# Shaping a nanobody against an ACT domain

The target is an ACT domain-containing protein from Methylococcales, possibly just one domain of it.

Target sequence: MRLPIIITASSNDHLLNNIMQFFLTQKVHISNVTLHTASDATATLLLSVHITDIQQLESLLEKALHLTGIINATRKK

Starting nanobody (VHH): QVQLVESGGGLVQPGGSLRLSCAASGSTSPDNGRGWYRQAPGKQRELVAHIYIGDITLYADSVKGRFTISRDNAKNTVYLQMNSLKPEDTAVYYCNEEEFRGSGGVVSYDLEYASWGQGTQVTVSS

Folding the sequences together gives this model.
């Protein structure tokens, strides 16, 4: 199934690379990626992930929170 | 609108090197995502390496440290330098291009809408 997620983080030059590389290492296909950077040095990453079940998504989001600079990672309704 | 032509494939012994090239013609942009996937017989196509705006690069874990992606925007050409080749690197290598859809400081790509080359065979065998 294809589900949208939202990641909020501290902005840095490596954020997009680190997030895309994370999903590649987890062998999770992503279909769309959009990065917004705010003036307060926070960033919002919107992306769609292809997963097989919701428990896979929950594990993936928990792992993503351990990446440097990540503030939150949740499913977008 | 874009046409992609791969070259540089061939037969090489384990431990050897090859350099793949992918030349783009037609509608293209230096902001577009470009890179390589590979497909071995009986397997699904997998990402090998990709380059995005600002020279952001991605590598599959299996090739990291051995392969290097680079580009020459003046020639609309992307390269894959493949070193320390192993038999498991044997595959047809395809280049692709993904349109940049960002504006006003927003970075965006549609990763499922891509143009593809015809592929080049890489064979690593003793």
């Amino acid at each position: 199934m294809r589900l949208p997620i939202i990641i909020t983080a501290s902005s840095n030059d490596h954020l997009l690379n680190n997030i895309m590389q994370f999903f590649l290492t987890q062998k999770v296909h992503i279909s769309n990626v959009t990065l917004h950077t705010a003036s307060d040095a926070t960033a919002t990453l919107l992306l769609s992930v292809h997963i097989t079940d919701i428990q896979q998504l929950e594990s993936l989001l928990e792992k993503a929170l351990h990446l440097t600079g990540i503030i939150n990672a949740t499913r977008k309704k | 609108q874009v046409q992609l032509v791969e070259s540089g494939g061939g037969l090489v012994q384990p431990g050897g090197s090859l350099r793949l090239s992918c030349a783009a013609s037609g509608s293209t942009s230096p902001d577009n995502g470009r890179g390589w996937y590979r497909q071995a017989p009986g397997k699904q196509r997998e990402l090998v390496a990709h380059i995005y705006i600002g020279d952001i690069t991605l590598y599959a874990d299996s090739v990291k440290g051995r392969f290097t992606i680079s580009r020459d925007n003046a020639k609309n050409t992307v390269y894959l330098q493949m070193n320390s080749l192993k038999p498991e690197d044997t595959a047809v290598y395809y280049c692709n291009e993904e349109e940049f859809r960002g504006s006003g400081g927003v970075v965006s790509y549609d990763l499922e809408y891509a143009s593809w080359g015809q592929g080049t065979q890489v064979t690593v065998s003793s």

Numbering runs sequentially along each chain, without an antibody scheme. All structures and binding outcomes here are predictions from modeled complexes, not measurements.

The site spans a target helix (L16 to T25), a strand (S31 to T37) and nearby residues. The binder's CDR2 and framework meet the helix, while CDR3 pairs with the strand through backbone hydrogen bonds. Each design edits the working design, the best so far. Edited residues are always the binder's, and their partners are the target's.

## Design 1: L58M + G105I + V107I

L58 rests against target M20 and Q21, G105 grazes L35, and V107 pairs with the L35 backbone. Would this variant beat the working design?

Result: Probably not; it is predicted to fall far short. No reliable binding arrangement emerges. A bulky replacement for glycine may hinder the loop, but no edit is isolated.

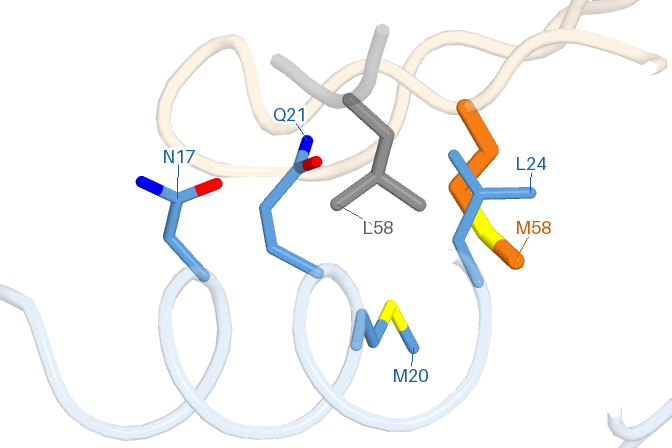
L58M near target N17, M20, Q21 and L24, with the old side chain gray, the new one orange and target residues blue. The close-ups each come from a single predicted structure, whose polar contacts are dashed; some don't hold up in repeat predictions, and the text doesn't count them.

## Design 2: V107W + D110T + E112H

V107 pairs with target L35, and D110 brushes S31 and N32. E112 touches S31 and forms a salt bridge with R2. Does the binder become less sticky?

Result: Yes, far less in the prediction. Its placement is uncertain. Tryptophan may be too large beside the strand, though either other edit could contribute.

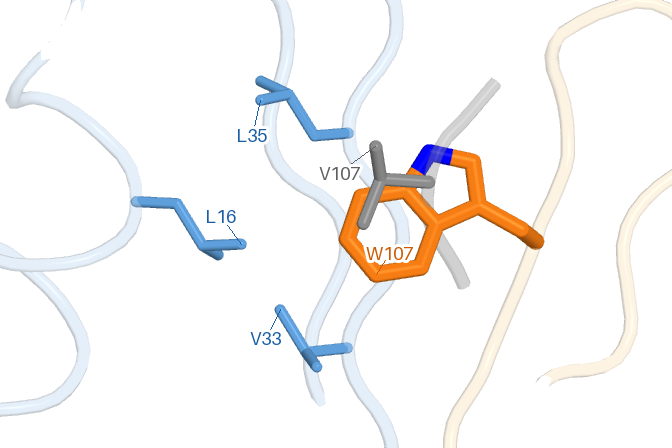
V107W laid onto the earlier pose, with target L16, V33 and L35.

## Design 3: Y52F + I56R + V107I

Y52 contacts target M20, I56 lies against L16 and N17, and V107 pairs with L35. Is there any binding benefit?

Result: Yes, a large predicted benefit, and this becomes the working design. F52 touches L16 as well as M20. R56 keeps the old contacts and hydrogen-bonds to the D13 backbone. I107 adds side-chain contact with L35. Elsewhere, binder G105 pairs with target T37, while binder L58 loses Q21. Fuller hydrophobic contact and the new hydrogen bonds plausibly share the credit.

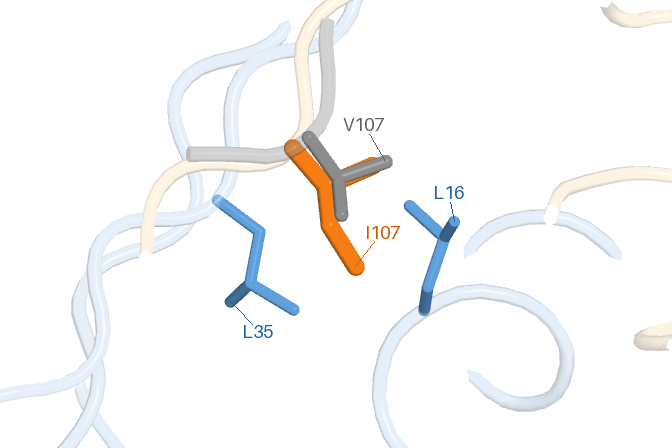
V107I beside target L16 and L35.

## Design 4: R56V

R56 bonds to the target D13 backbone and lies against L16 and N17. Is the variant a better, worse or equivalent binder?

Result: A far worse binder, as modeled. Valine keeps L16 and N17, and binder L58 regains Q21, but the D13 bond disappears. Arginine's reach and hydrogen-bonding tip therefore seem important.

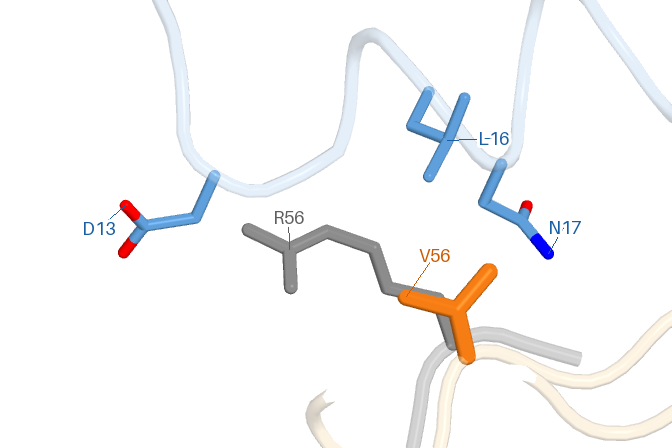
R56V with target D13, L16 and N17.

## Design 5: Y59L + Y109N + L111S

The Y59 backbone bonds to target Q21. Y109 covers V33, L111 touches I30 and S31, and both pair with the strand backbone. If built, would this variant outperform the working design?

Result: Probably not; expected binding is much weaker. The complex cannot be modeled reliably. Small polar residues at 109 and 111 likely cover the hydrophobic surface poorly, and Y59L may contribute.

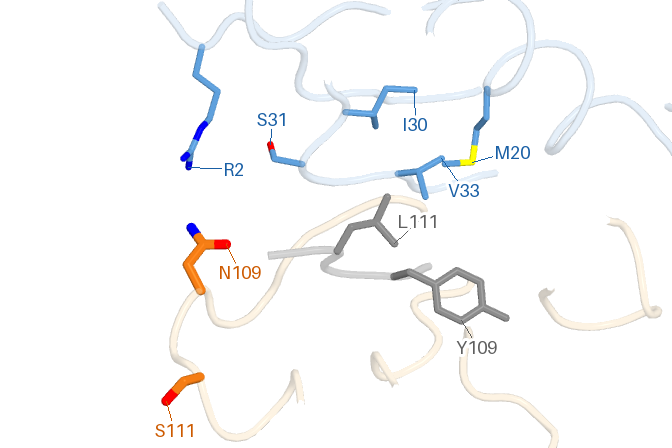
Y109N + L111S laid onto the earlier pose, with target R2, M20, I30, S31 and V33.

## Design 6: L58I + I107Y + S108G

L58 touches target M20, I107 pairs with and rests against L35, and S108 contacts and hydrogen-bonds to T34. Does stickiness drop?

Result: Yes, it is predicted to drop sharply. No dependable arrangement appears. Tyrosine may crowd the strand, and glycine removes a hydroxyl while loosening the backbone, but the blame cannot be divided.

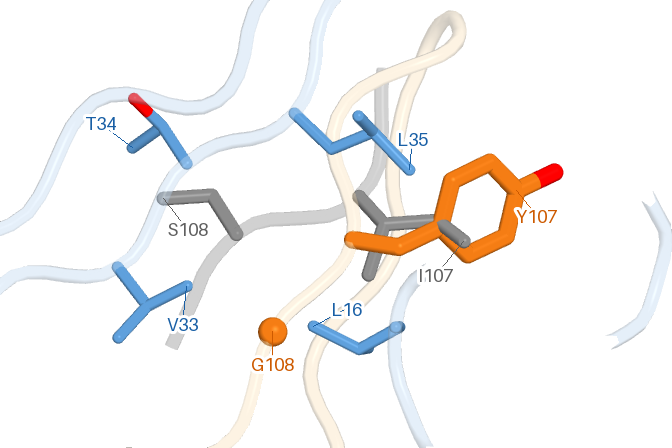
I107Y + S108G with target L16, V33, T34 and L35.

## Design 7: V106H + Y109F + E112L

V106 contacts target H36, and Y109 pairs with and covers V33. E112 has its R2 salt bridge and S31 contact, and in this working design also hydrogen-bonds to H29 and H50. Do these edits help?

Result: No, they are a large predicted liability. The binder has no convincing placement. Leucine cannot make glutamate's polar bonds, which is one possible cause among the three edits.

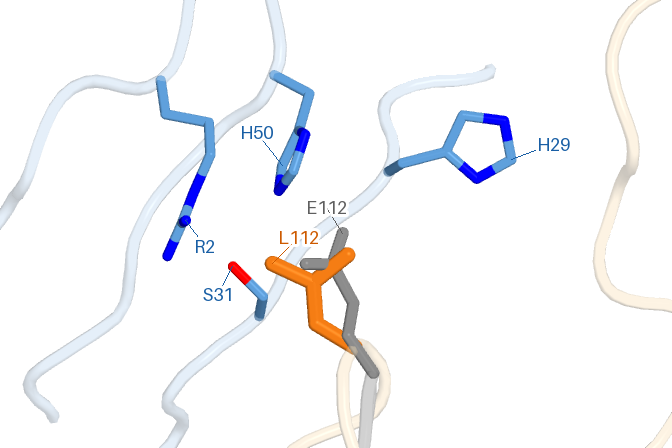
E112L with target R2, H29, S31 and H50.

## Design 8: E112D

E112 reaches target R2, H29, S31 and H50. Does shortening it give a better, worse or equivalent binder?

Result: About equivalent in the prediction, so the working design stays. D112 keeps H29 and S31 but loses R2 and H50. The salt bridge appears dispensable.

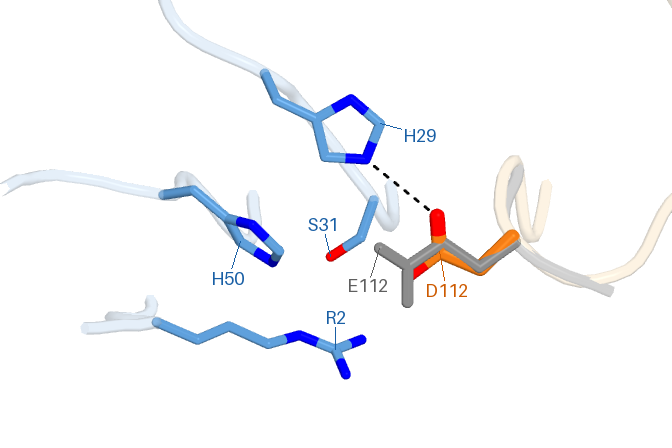
E112D with target R2, H29, S31 and H50.

## Design 9: L111I

L111 contacts target I30 and S31 and pairs with the S31 backbone. Would its isomer beat the working design?

Result: Probably not; modeled binding falls far short. No trustworthy complex emerges. Isoleucine branches next to the backbone, which may disturb the fit here even though size and hydrophobicity barely change.

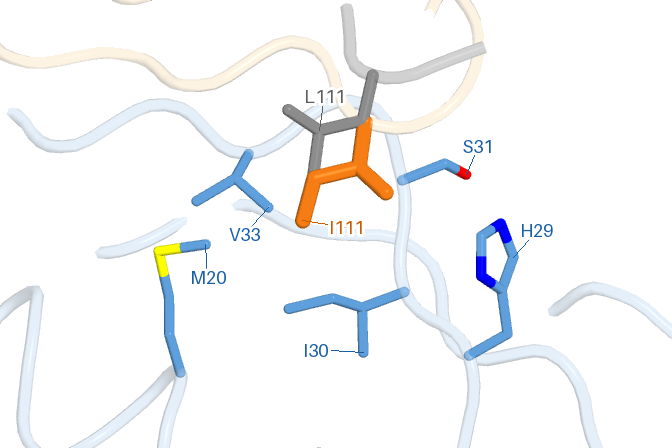
L111I with target M20, H29, I30, S31 and V33.

## Design 10: T57Q + D110H + E112H

The T57 backbone bonds to target N17, D110 skims S31 and N32, and E112 engages R2, H29, S31 and H50. Is the variant less sticky?

Result: Yes, much less, as computed. Its position is unresolved. Two histidines may fit poorly beside the strand, but the contacts do not identify a cause.

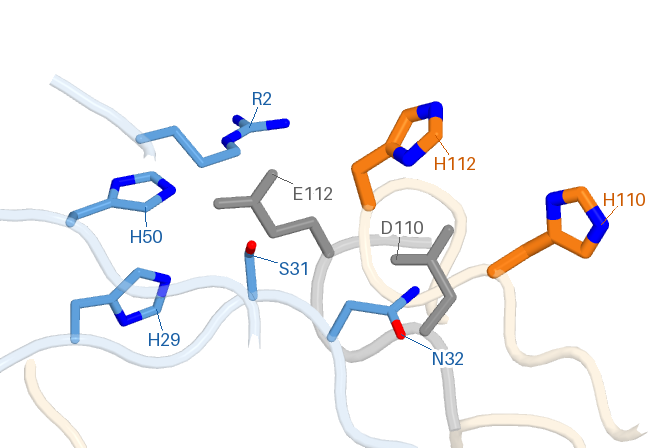
E112H + D110H laid onto the earlier pose, with target R2, H29, S31, N32 and H50.

## Design 11: T57I + I107L + Y109N

T57 bonds to target N17 through its backbone. I107 and Y109 pair with and cover L35 and V33, respectively. Is anything gained?

Result: No, a large loss is predicted. The model settles on no reliable arrangement. Y109N also appears in design 5, suggesting that the ring matters, although this edit is never tested alone.

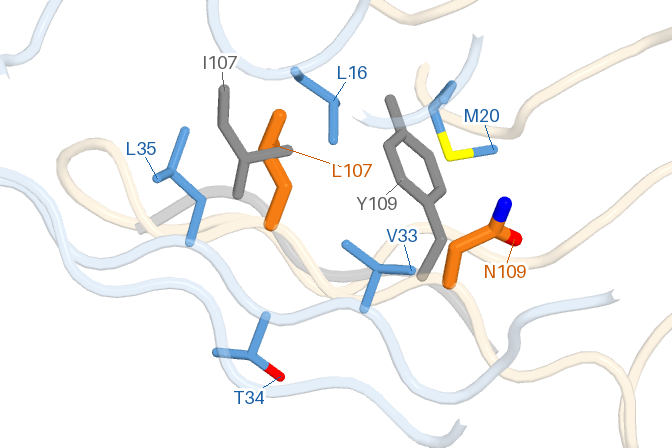
I107L + Y109N with target L16, M20, V33, T34 and L35.

## Design 12: S108R

S108 sits against target T34 and hydrogen-bonds to it. Is the arginine variant better, worse or equivalent?

Result: Far worse in predicted binding. No credible placement remains. Serine's short hydroxyl side chain probably suits T34 in a way that a long, charged one cannot.

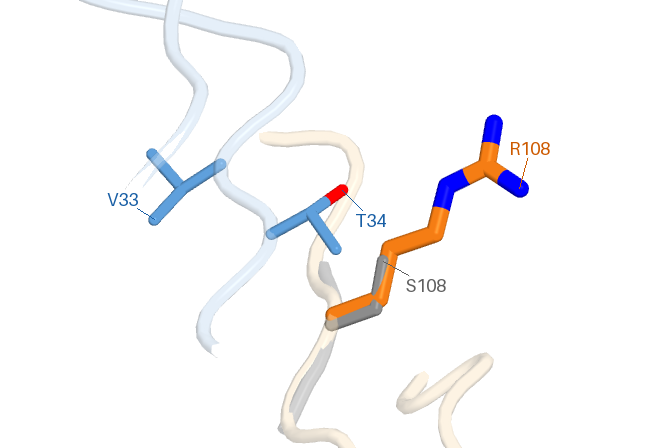
S108R beside target V33 and T34.

## Design 13: L58I

L58 contacts target M20. Would isoleucine here outdo the working design?

Result: Most likely, yes; predicted binding improves, and this becomes the working design. I58 touches N17, M20, Q21 and L24, and binder K64 gains contact with Q21. Isoleucine's shape seems to fit the helix better. This also points to the other edits as the trouble in design 6.

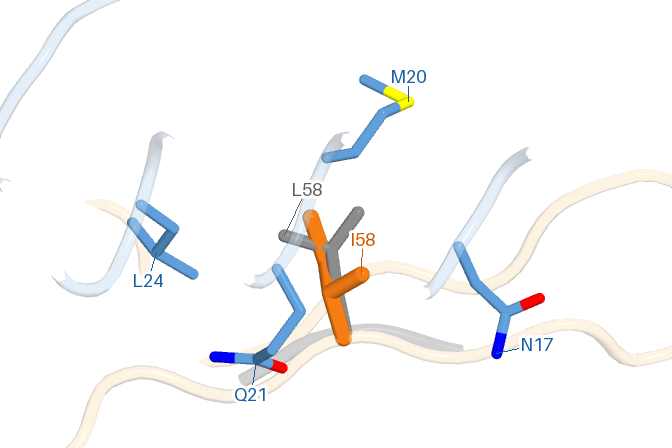
L58I with target N17, M20, Q21 and L24.

## Design 14: L111F + E112D + Y113R

L111 touches target I30 and pairs with S31. E112 now engages R2, S31 and H50, while Y113 has no lasting target contact. Does the binder lose stickiness?

Result: No, it is predicted to become stickier, and all three edits carry forward. F111 keeps the old contacts and adds M20, N32 and V33. D112 keeps S31 and trades R2 and H50 for H29. R113 makes no consistent contact, and binder K64 loses Q21. Since E112D alone was neutral earlier, the ring spanning helix and strand is the likeliest contributor, though it is not isolated.

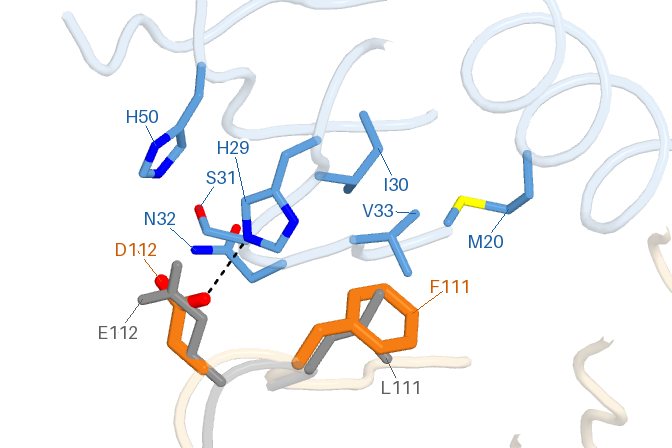
L111F + E112D with target M20, H29, I30, S31, N32, V33 and H50.

## Design 15: G105S

G105 pairs with the target T37 backbone. Does serine bring any benefit?

Result: No clear benefit or harm is predicted, so the working design stays. S105 keeps the pairing and adds a hydrogen bond to the T37 backbone. That bond may simply replace one to water.

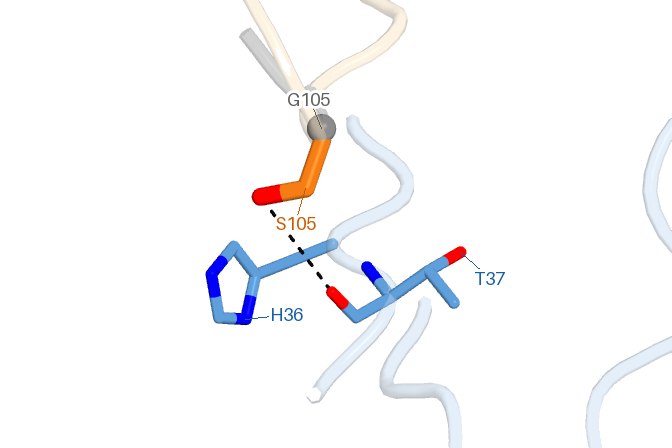
G105S with target H36 and T37.

## Design 16: D112N

D112 hydrogen-bonds to target H29 and touches S31. Is the uncharged variant better, worse or equivalent?

Result: Roughly equivalent, as modeled, so the edit is not kept. N112 only brushes R2 and S31, and binder T57 loses its bond to target N17. Neither the negative charge nor the H29 bond seems essential.

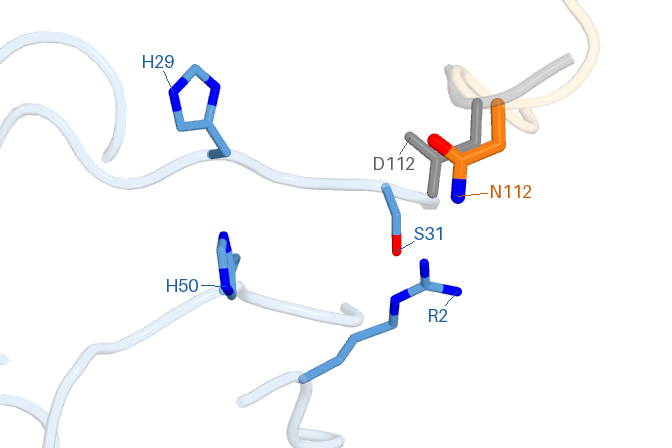
D112N with target R2, H29, S31 and H50.

## What this target wants

The best overall is design 14, carrying Y52F + I56R + L58I + V107I + L111F + E112D + Y113R. Its modeled interface is confident, and its predicted binding is far better than the start's.

Final sequence: QVQLVESGGGLVQPGGSLRLSCAASGSTSPDNGRGWYRQAPGKQRELVAHIFIGDRTIYADSVKGRFTISRDNAKNTVYLQMNSLKPEDTAVYYCNEEEFRGSGGVISYDFDRASWGQGTQVTVSS

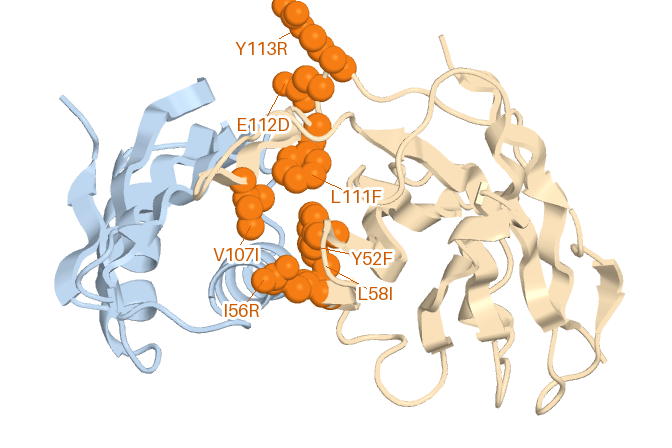
The final complex, with the target pale blue, the binder pale orange and side chains that differ from the start as orange spheres.

Along the target helix, the predictions favor hydrophobic cover from binder F52 and I58, with R56 reaching the target D13 backbone. Binder L47, T57, Y59 and D61 complete this side.

Along the target strand, they favor intact backbone pairing from binder positions 105, 107, 109 and 111. The preferred side chains are isoleucine at 107 against target L35, serine at 108 against T34, tyrosine at 109 over V33, and phenylalanine at 111 between M20 and the strand. Position 105 accepts glycine or serine, and 112 tolerates glutamate, aspartate or asparagine.

The predictions most clearly disfavor valine at 56, arginine at 108 and isoleucine at 111. Large aromatics at 107, asparagine at 109, serine at 111, and histidine or leucine at 112 are also suspect, though they appear only alongside other edits.